An aspartate in the middle of an acidic loop marked the binding site on this target, a bacterial DUF4178 domain-containing protein. The binder was a nanobody (VHH) that met the loop with a cluster of basic side chains. All structures here were modeled, so every effect on binding is a prediction rather than a measurement.

Target sequence: MKITRSFGEYFKYSLHDAKVQKIEYTDGNLIFTLDYIFSYDNGDEQTHKAKIVFEKCDIDDLEIFVFDSTILDTFTGKRIELPQYKQEYSESEFEVITETYNWGRAVLKGWLWTEGNPVHCIMNIYFTGDMVYVIE

Starting nanobody: EVQLVESGGGVVQPGGSLRLSCAASGFTFSYANMYWYRQAAGIERELIATIHSDGSADYVDSVKGRFTISRDNSENTMYLQMNSLRAEDTGLYYCAKIRRGRGPNNYWGQGTLVTVSS

In silico complex, binder last:
Amino acid sequence: MKITRSFGEYFKYSLHDAKVQKIEYTDGNLIFTLDYIFSYDNGDEQTHKAKIVFEKCDIDDLEIFVFDSTILDTFTGKRIELPQYKQEYSESEFEVITETYNWGRAVLKGWLWTEGNPVHCIMNIYFTGDMVYVIE
Amino acid sequence: EVQLVESGGGVVQPGGSLRLSCAASGFTFSYANMYWYRQAAGIERELIATIHSDGSADYVDSVKGRFTISRDNSENTMYLQMNSLRAEDTGLYYCAKIRRGRGPNNYWGQGTLVTVSS
């Protein structure tokens, strides 16, 4: 099932607590494979296996900020490109805690789970097509 | 340092054709959406065509069916084929790289002049 996200109104699917297990880019589509996402119908929470597709994504505008540690009085880290993310964090999962959407933009903030303690990670995604939920 | 260099402008009669080129460097061209803008005297630059990283294209209504945007990722070059040119198509044509996440600056070429006159 495919659902295009609307913006500026209630949307019943949430990525909160979902873990992005894989990120792929093909034919202008940035594709996130998640363990599950939530939906809410009349107070009932359901989980779904899903992929999220950001269509017509300009990867040159993709920002991935990976911090050096989990909780700090100081902050250090780096901005990395998608190929480096895929190489360095191939065994990692990105747990989404905060999600914010406008047309053409998604901002995801959460925990990148590595072999040690998780580190803070922010992803800014810019796209000129739709944000599509591919739900089992 | 992003660089964009337009070429192919000239003088043409109404109904004629021109092909514009934009040579790009300083970024991974195949990952990027690219844009053609035009500017007539006394008005603001207007977006006329977009070519997305997946190769798909969007056009404003005034150029649909007459203009074709394309890209050659192996040569880091974008093209604008302009057919059935009209007097109102006269202006300075710019290729552009629009930035949203890597800082506030968009990048523009120097522009190439297209004059449609009888």
């Amino acid at each position: 099932m495919k659902i295009t996200r609307s913006f500026g109104e209630y949307f019943k699917y949430s990525l909160h607590d979902a873990k992005v297990q894989k990120i792929e880019y093909t034919d202008g589509n940035l594709i996130f494979t998640l363990d599950y996402i939530f939906s809410y119908d009349n107070g009932d929470e359901q989980t779904h296996k899903a992929k999220i597709v950001f269509e017509k994504c300009d990867i040159d505008d993709l920002e991935i900020f990976v911090f050096d540690s989990t909780i700090l009085d100081t902050f250090t880290g780096k901005r990395i490109e998608l190929p480096q993310y895929k190489q360095e964090y191939s065994e990692s999962e990105f747990e989404v805690i905060t999600e914010t959407y406008n047309w053409g933009r998604a901002v995801l903030k959460g925990w990148l789970w590595t072999e040690g303690n998780p580190v803070h990670c922010i992803m800014n995604i810019y796209f000129t097509g739709d944000m599509v939920y591919v739900i089992e | 340092e992003v660089q964009l260099v337009e070429s192919g402008g000239g003088v043409v009669q109404p109904g004629g054709s021109l092909r514009l080129s934009c040579a790009a460097s300083g970024f991974t061209f195949s990952y990027a959406n690219m844009y053609w803008y035009r500017q007539a005297a006394g008005i603001e630059r207007e977006l006329i065509a977009t070519i997305h990283s997946d190769g798909s294209a969007d056009y404003v209504d005034s150029v649909k069916g007459r203009f074709t945007i394309s890209r050659d990722n192996s040569e880091n070059t974008m093209y604008l084929q302009m057919n059935s040119l009209r007097a109102e198509d006269t202006g300075l044509y710019y290729c552009a790289k629009i930035r949203r996440g890597r800082g506030p600056n968009n990048y523009w070429g120097q522009g190439t002049l297209v004059t449609v006159s009888s």

Numbering is sequential along each chain, with no antibody scheme applied. At the start, that aspartate, Asp60, formed salt bridges with Lys97, Arg99 and Arg102 in the binder's CDR3 loop. Tyr31 in CDR1 rested on target Tyr25 and Ile59, while CDR2 lay beside target Lys56. Each variant was built on the working design, the best one so far, and compared with it.

## Variant 1: H52Y and S53V

The CDR2 replacements H52Y and S53V were together predicted to be beneficial, and both were carried forward. His52 had packed against target Lys56 and hydrogen-bonded to Thr128; tyrosine lay against both. Ser53's hydrogen bonds to target Tyr25 and the Cys57 backbone gave way to valine packing against Gly28 and Lys56. Binder Tyr31 also gained a backbone hydrogen bond with target Asp60. Closer packing may have outweighed the lost polar contacts, though neither replacement can be credited alone.

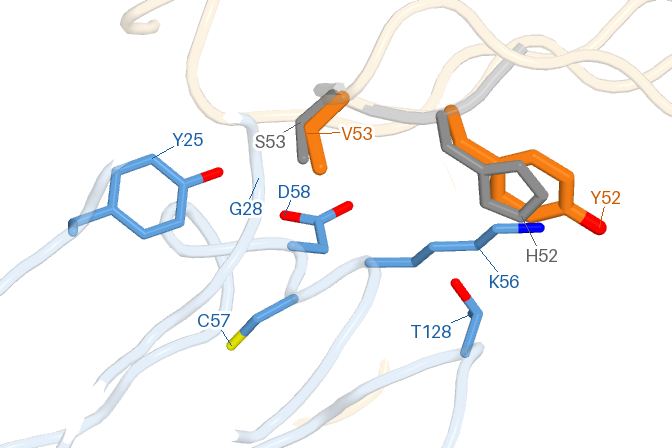
H52Y and S53V beside target Tyr25, Gly28, Lys56 and Thr128, with old side chains gray, new ones orange and target residues blue. In every panel, a dashed line is a polar contact in that particular model; the text follows the consensus of the predictions, so the two can differ.

## Variant 2: G101S

G101S, in CDR3, was superior by the score and joined the working design. Glycine had only grazed target Asp61, Glu63 and Tyr126. Serine packed against them and hydrogen-bonded to Asp61 through backbone and side chain. This small polar anchor apparently more than repaid the loss of binder Arg102's salt bridges to target Asp60 and Glu81.

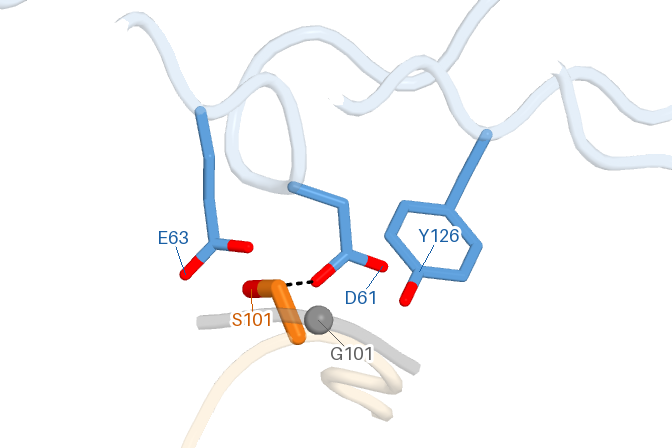
G101S with target Asp61, Glu63 and Tyr126.

## Variant 3: N33R and R100K

Pairing N33R in CDR1 with R100K in CDR3 gave a variant inferior by the score. Asn33's hydrogen bonds to target Asp58 and Thr128 became packing contacts and a salt bridge to Asp58. Lys100 kept arginine's contacts with target Asp61 and Tyr126, but binder Lys97 stopped packing against target Asp60. Either replacement could have been responsible.

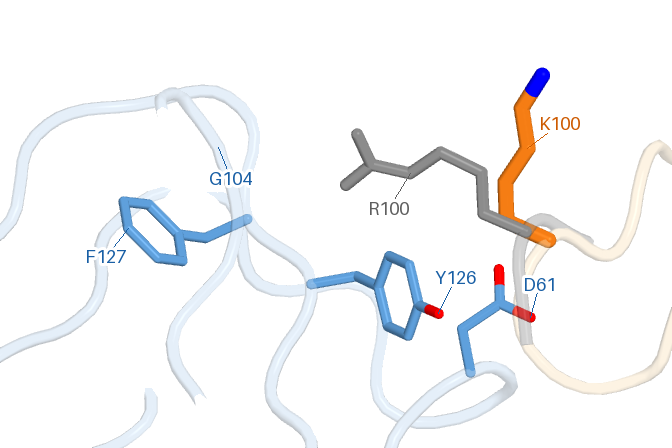
R100K near target Asp61, Gly104, Tyr126 and Phe127.

## Variant 4: K97R

The CDR3 replacement K97R was predicted to be deleterious. Like lysine, arginine packed against target Asp60 and paired with its charge, and it added a salt bridge to Asp58. New hydrogen bonds appeared elsewhere in CDR3 too, so the contacts did not explain the decline.

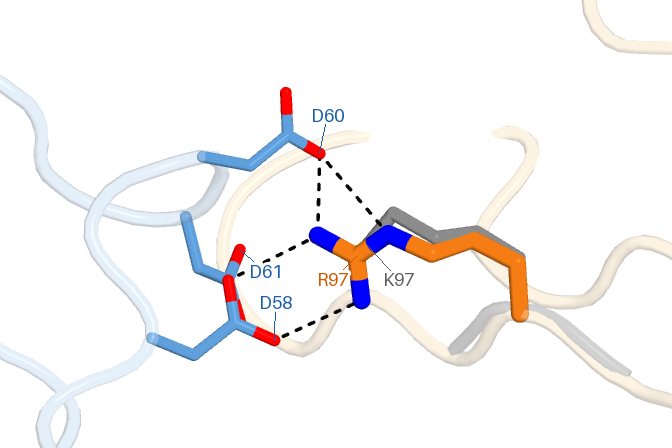
K97R beside target Asp58, Asp60 and Asp61.

## Variant 5: V53P and R102Y

With V53P in CDR2 and R102Y in CDR3, the design was far inferior by the score. Val53 had rested on target Gly28 and Lys56, and Arg102 had contacted target Arg79 and the Asp60 backbone. The variant could not be placed reliably on the target, leaving its contacts unknown. Proline restricts the backbone and may have distorted CDR2.

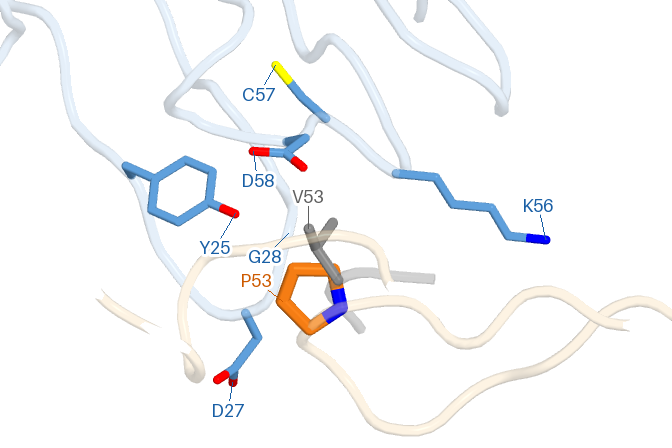
V53P with target Tyr25, Asp27, Gly28 and Lys56.

## Variant 6: V53P and K97R

Combining V53P with K97R was predicted to be strongly deleterious. No dependable complex emerged to show what became of the contacts with target Gly28, Lys56 and Asp60. Because K97R alone had cost less, the proline was the likely source of the extra damage.

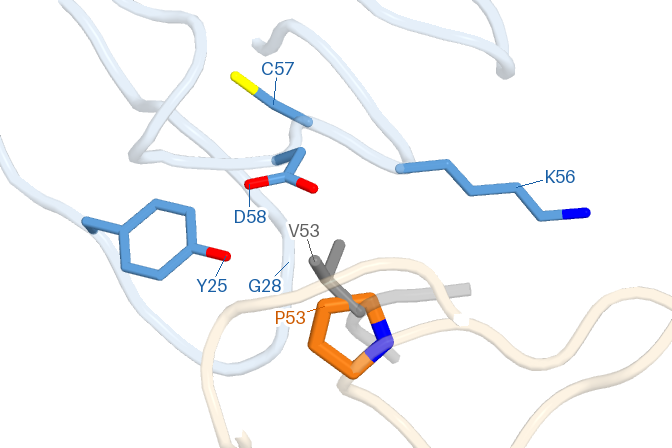
V53P among target Gly28, Lys56, Cys57 and Asp58.

## Variant 7: Y31L and R102T

Y31L in CDR1 plus R102T in CDR3 proved markedly inferior by the score. Leucine held on to target Ile59 but lost tyrosine's contacts with Tyr25 and Asp60. Thr102 hydrogen-bonded to target Glu63, giving up Asp60 and Arg79, and binder Val53 and Asp54 no longer packed against target Lys56. The whole interface seemed to have shifted, through either replacement or both.

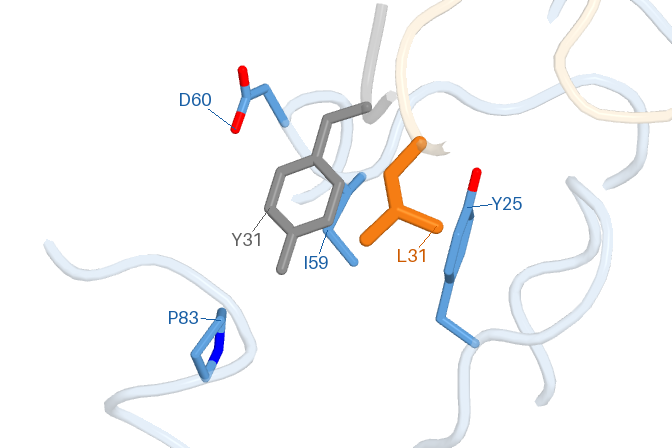
Y31L beside target Tyr25, Ile59, Asp60 and Pro83.

## Variant 8: R100L

R100L, in CDR3, was predicted to be beneficial and was kept. Leucine made the same contacts as arginine, a backbone hydrogen bond to target Asp61 and packing against Tyr126. Neither requires a charge, so a compact hydrophobic side chain plausibly suited the aromatic ring better.

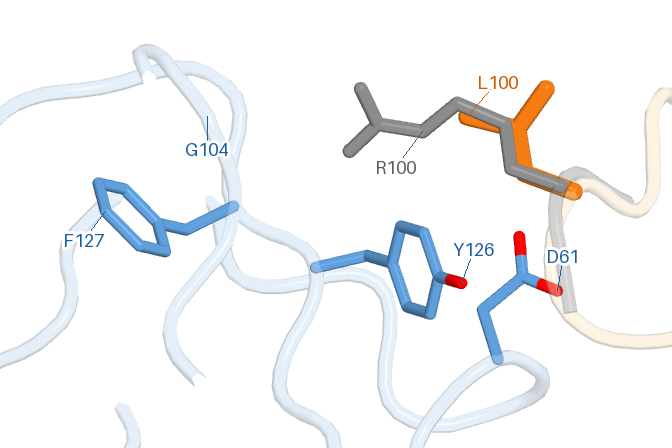
R100L with target Asp61, Gly104, Tyr126 and Phe127.

## Variant 9: S30N

By the score, S30N in CDR1 was inferior to the new working design. Serine and asparagine alike merely brushed target Tyr25, and the contacts offered no reason for the difference.

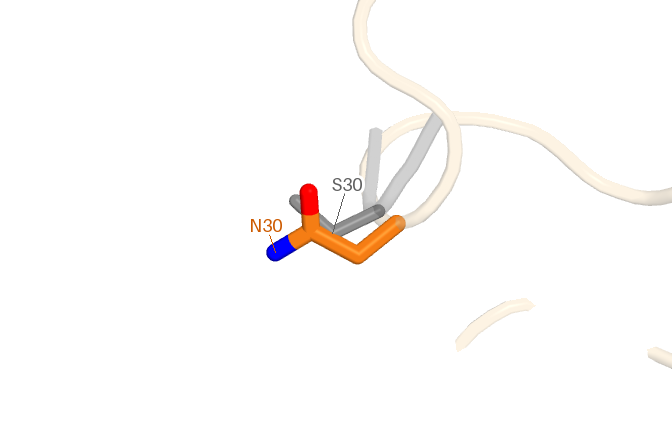
S30N, with no target residue near enough to be drawn.

## Variant 10: F27N and Y52H

The prediction for F27N in CDR1 with Y52H in CDR2 was strongly deleterious. Phe27 had scarcely reached target Asp60, whereas Tyr52 had covered target Lys56 and Thr128. The new complex was too uncertain to interpret. Phenylalanine at this position often supports the CDR1 fold, so lost internal packing may have mattered alongside the return to histidine.

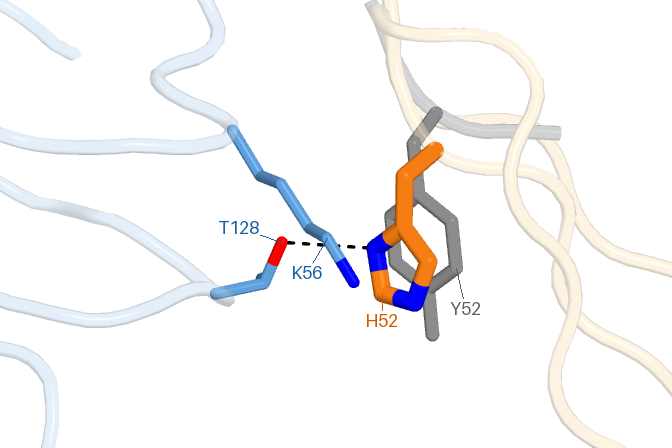
Y52H next to target Lys56 and Thr128.

## Variant 11: K97Y

K97Y came out inferior by the score. Tyrosine hydrogen-bonded to target Asp58 in place of lysine's packing and salt bridge with Asp60. Binder Tyr31 also lost its backbone hydrogen bonds to target Ile59 and Asp60. Salt bridges formed elsewhere, but apparently did not compensate for the looser hold on the center of the loop.

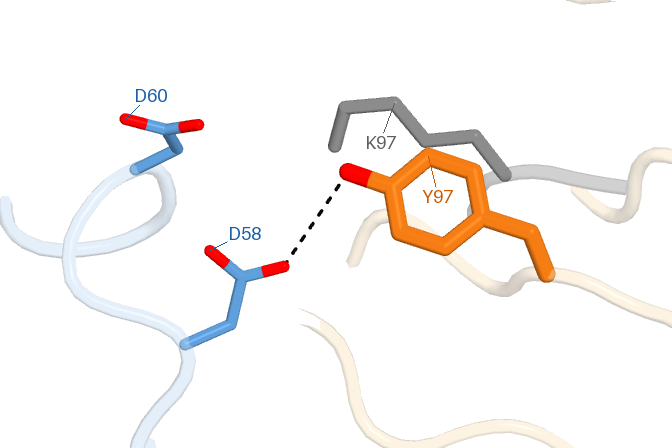
K97Y beside target Asp58 and Asp60.

## Variant 12: L100R and N105F

Together, the CDR3 replacements L100R and N105F were predicted to be deleterious. Arginine retained the contacts with target Asp61 and Tyr126 and added a hydrogen bond to the target's Gly104 backbone. Binder position 105 made no lasting target contact in either form. The result agreed with the earlier preference for leucine, although N105F may have contributed.

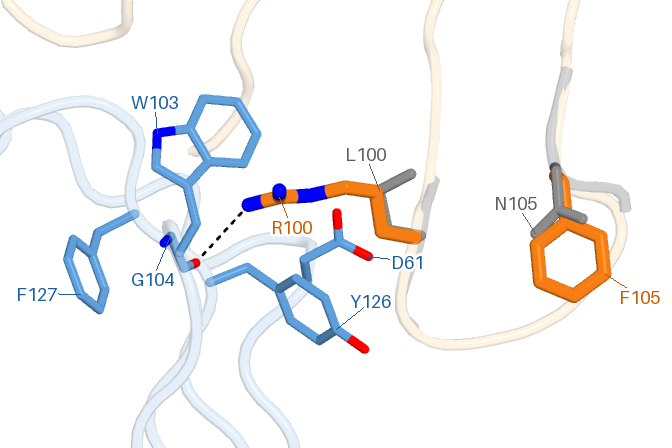
L100R and N105F with target Asp61, Trp103, Gly104 and Tyr126.

## Variant 13: R99H

R99H left the design far inferior by the score. This CDR3 arginine's salt bridge to target Asp60 became a hydrogen bond, and binder Ser101 stopped packing against target Asp61. Histidine is shorter and mostly uncharged, which probably made it a poor substitute for arginine's guanidinium group.

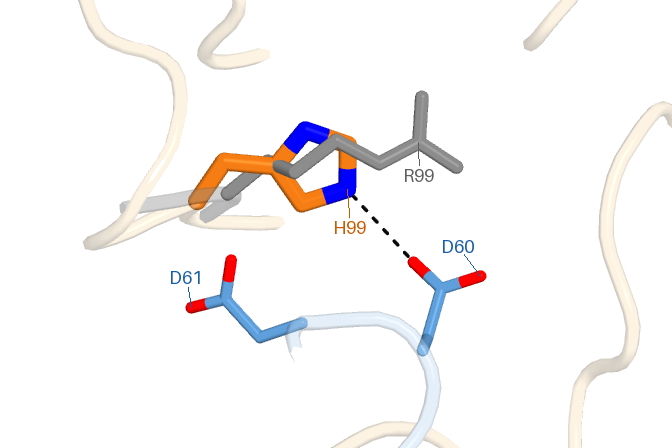
R99H near target Asp60 and Asp61.

## Variant 14: Y31V and S101T

A large deleterious effect was predicted for Y31V with S101T. Tyr31 had engaged target Tyr25, Ile59 and Asp60, and Ser101 had fitted against target Asp61, Glu63 and Tyr126. No trustworthy arrangement was found for the variant. Both new side chains branch next to the backbone and might have fitted poorly, but their effects could not be separated.

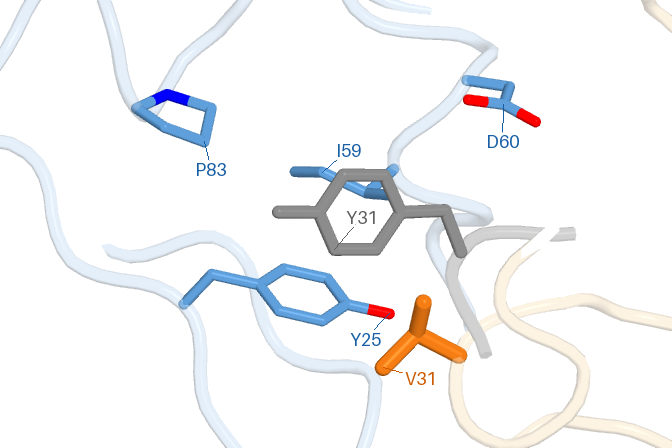
Y31V with target Tyr25, Ile59, Asp60 and Pro83.

## Variant 15: Y31K

On its own, Y31K was inferior by the score. Lysine preserved the contacts with target Tyr25 and Ile59 but not those with Asp60, despite their opposite charges. Binder Arg99 and Arg102 lost their bonds to that aspartate as well. The tyrosine ring may have helped seat the loop for its other partners.

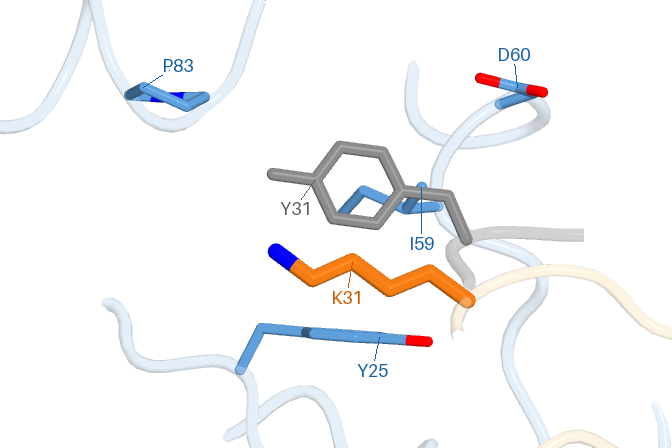
Y31K near target Tyr25, Ile59, Asp60 and Pro83.

## Variant 16: Y31R and R102E

Y31R combined with R102E was predicted to be highly deleterious. Arg31 behaved like lysine, keeping target Tyr25 and Ile59 while losing Asp60. Glu102 gave up arginine's contacts with target Asp60 and Arg79 and found no stable partner. A negative charge might seem suited to Arg79, but the surrounding acidic residues may have repelled it. Neither replacement was tested alone.

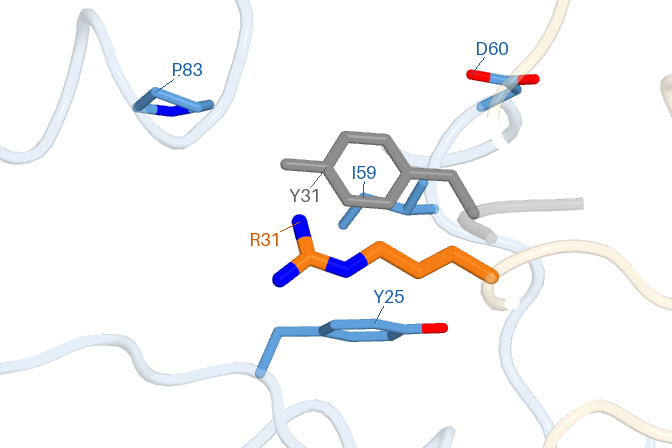
Y31R alongside target Tyr25, Ile59, Asp60 and Pro83.

## Variant 17: S101N

S101N was predicted to be neutral, and the working design kept serine. Asparagine still hydrogen-bonded to target Asp61 and packed against Asp61 and Glu63. It exchanged target Tyr126 for Asn124 and added a hydrogen bond to target Arg105, apparently an even trade.

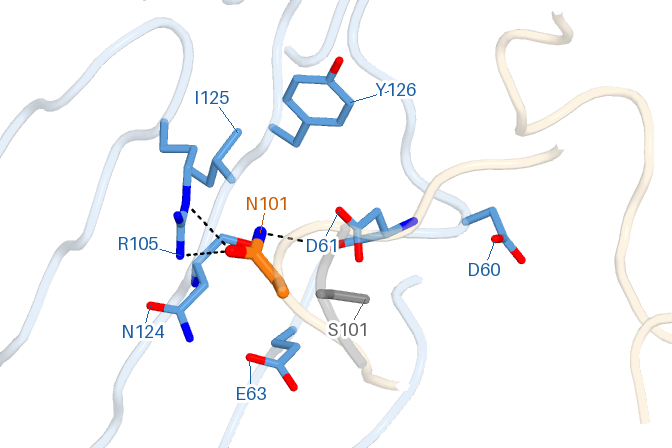
S101N among target Asp61, Glu63, Arg105, Asn124 and Tyr126.

## Variant 18: R99K

The replacement R99K was far inferior by the score. Lysine maintained the salt bridge to target Asp60, though binder Arg102 lost its hydrogen bond to that residue's backbone. So small a change in contacts hardly explained the size of the drop. Taken with R99H, it suggested that arginine's reach and shape mattered beyond its charge.

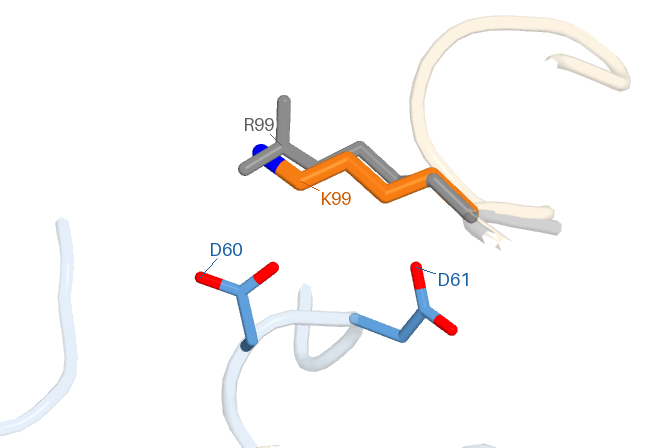
R99K beside target Asp60 and Asp61.

## The final design and the target's preferences

The best design overall was variant 8, carrying H52Y, S53V, R100L and G101S. It was far superior to the start by the score, and its interface was predicted with confidence.

Final nanobody: EVQLVESGGGVVQPGGSLRLSCAASGFTFSYANMYWYRQAAGIERELIATIYVDGSADYVDSVKGRFTISRDNSENTMYLQMNSLRAEDTGLYYCAKIRLSRGPNNYWGQGTLVTVSS

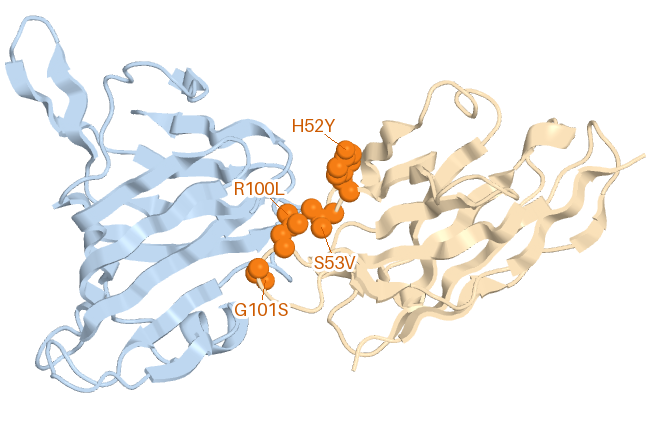
The final complex, with the target pale blue, the binder pale orange and side chains that differ from the start as orange spheres.

The predictions favored a binder that surrounded target Asp60, using Lys97 and Arg99 for salt bridges and Tyr31 and Arg102 for hydrogen bonds to its backbone. Tyrosine at position 31 also supplied an aromatic surface for target Tyr25 and Ile59. The case for Arg102 was less direct, since it was only replaced alongside other residues.

On one flank, the favored binder pair was an aromatic Tyr52 and a small hydrophobic Val53, packed around target Lys56. On the other, binder position 100 did best with leucine against target Tyr126, and position 101 with a small polar residue, serine or asparagine, hydrogen-bonding to target Asp61.

The predictions argued against proline at binder position 53, against replacing Tyr31, and against exchanging lysine and arginine at positions 97 and 99. Even at this acidic site, they favored well-fitted side chains over additional positive charge.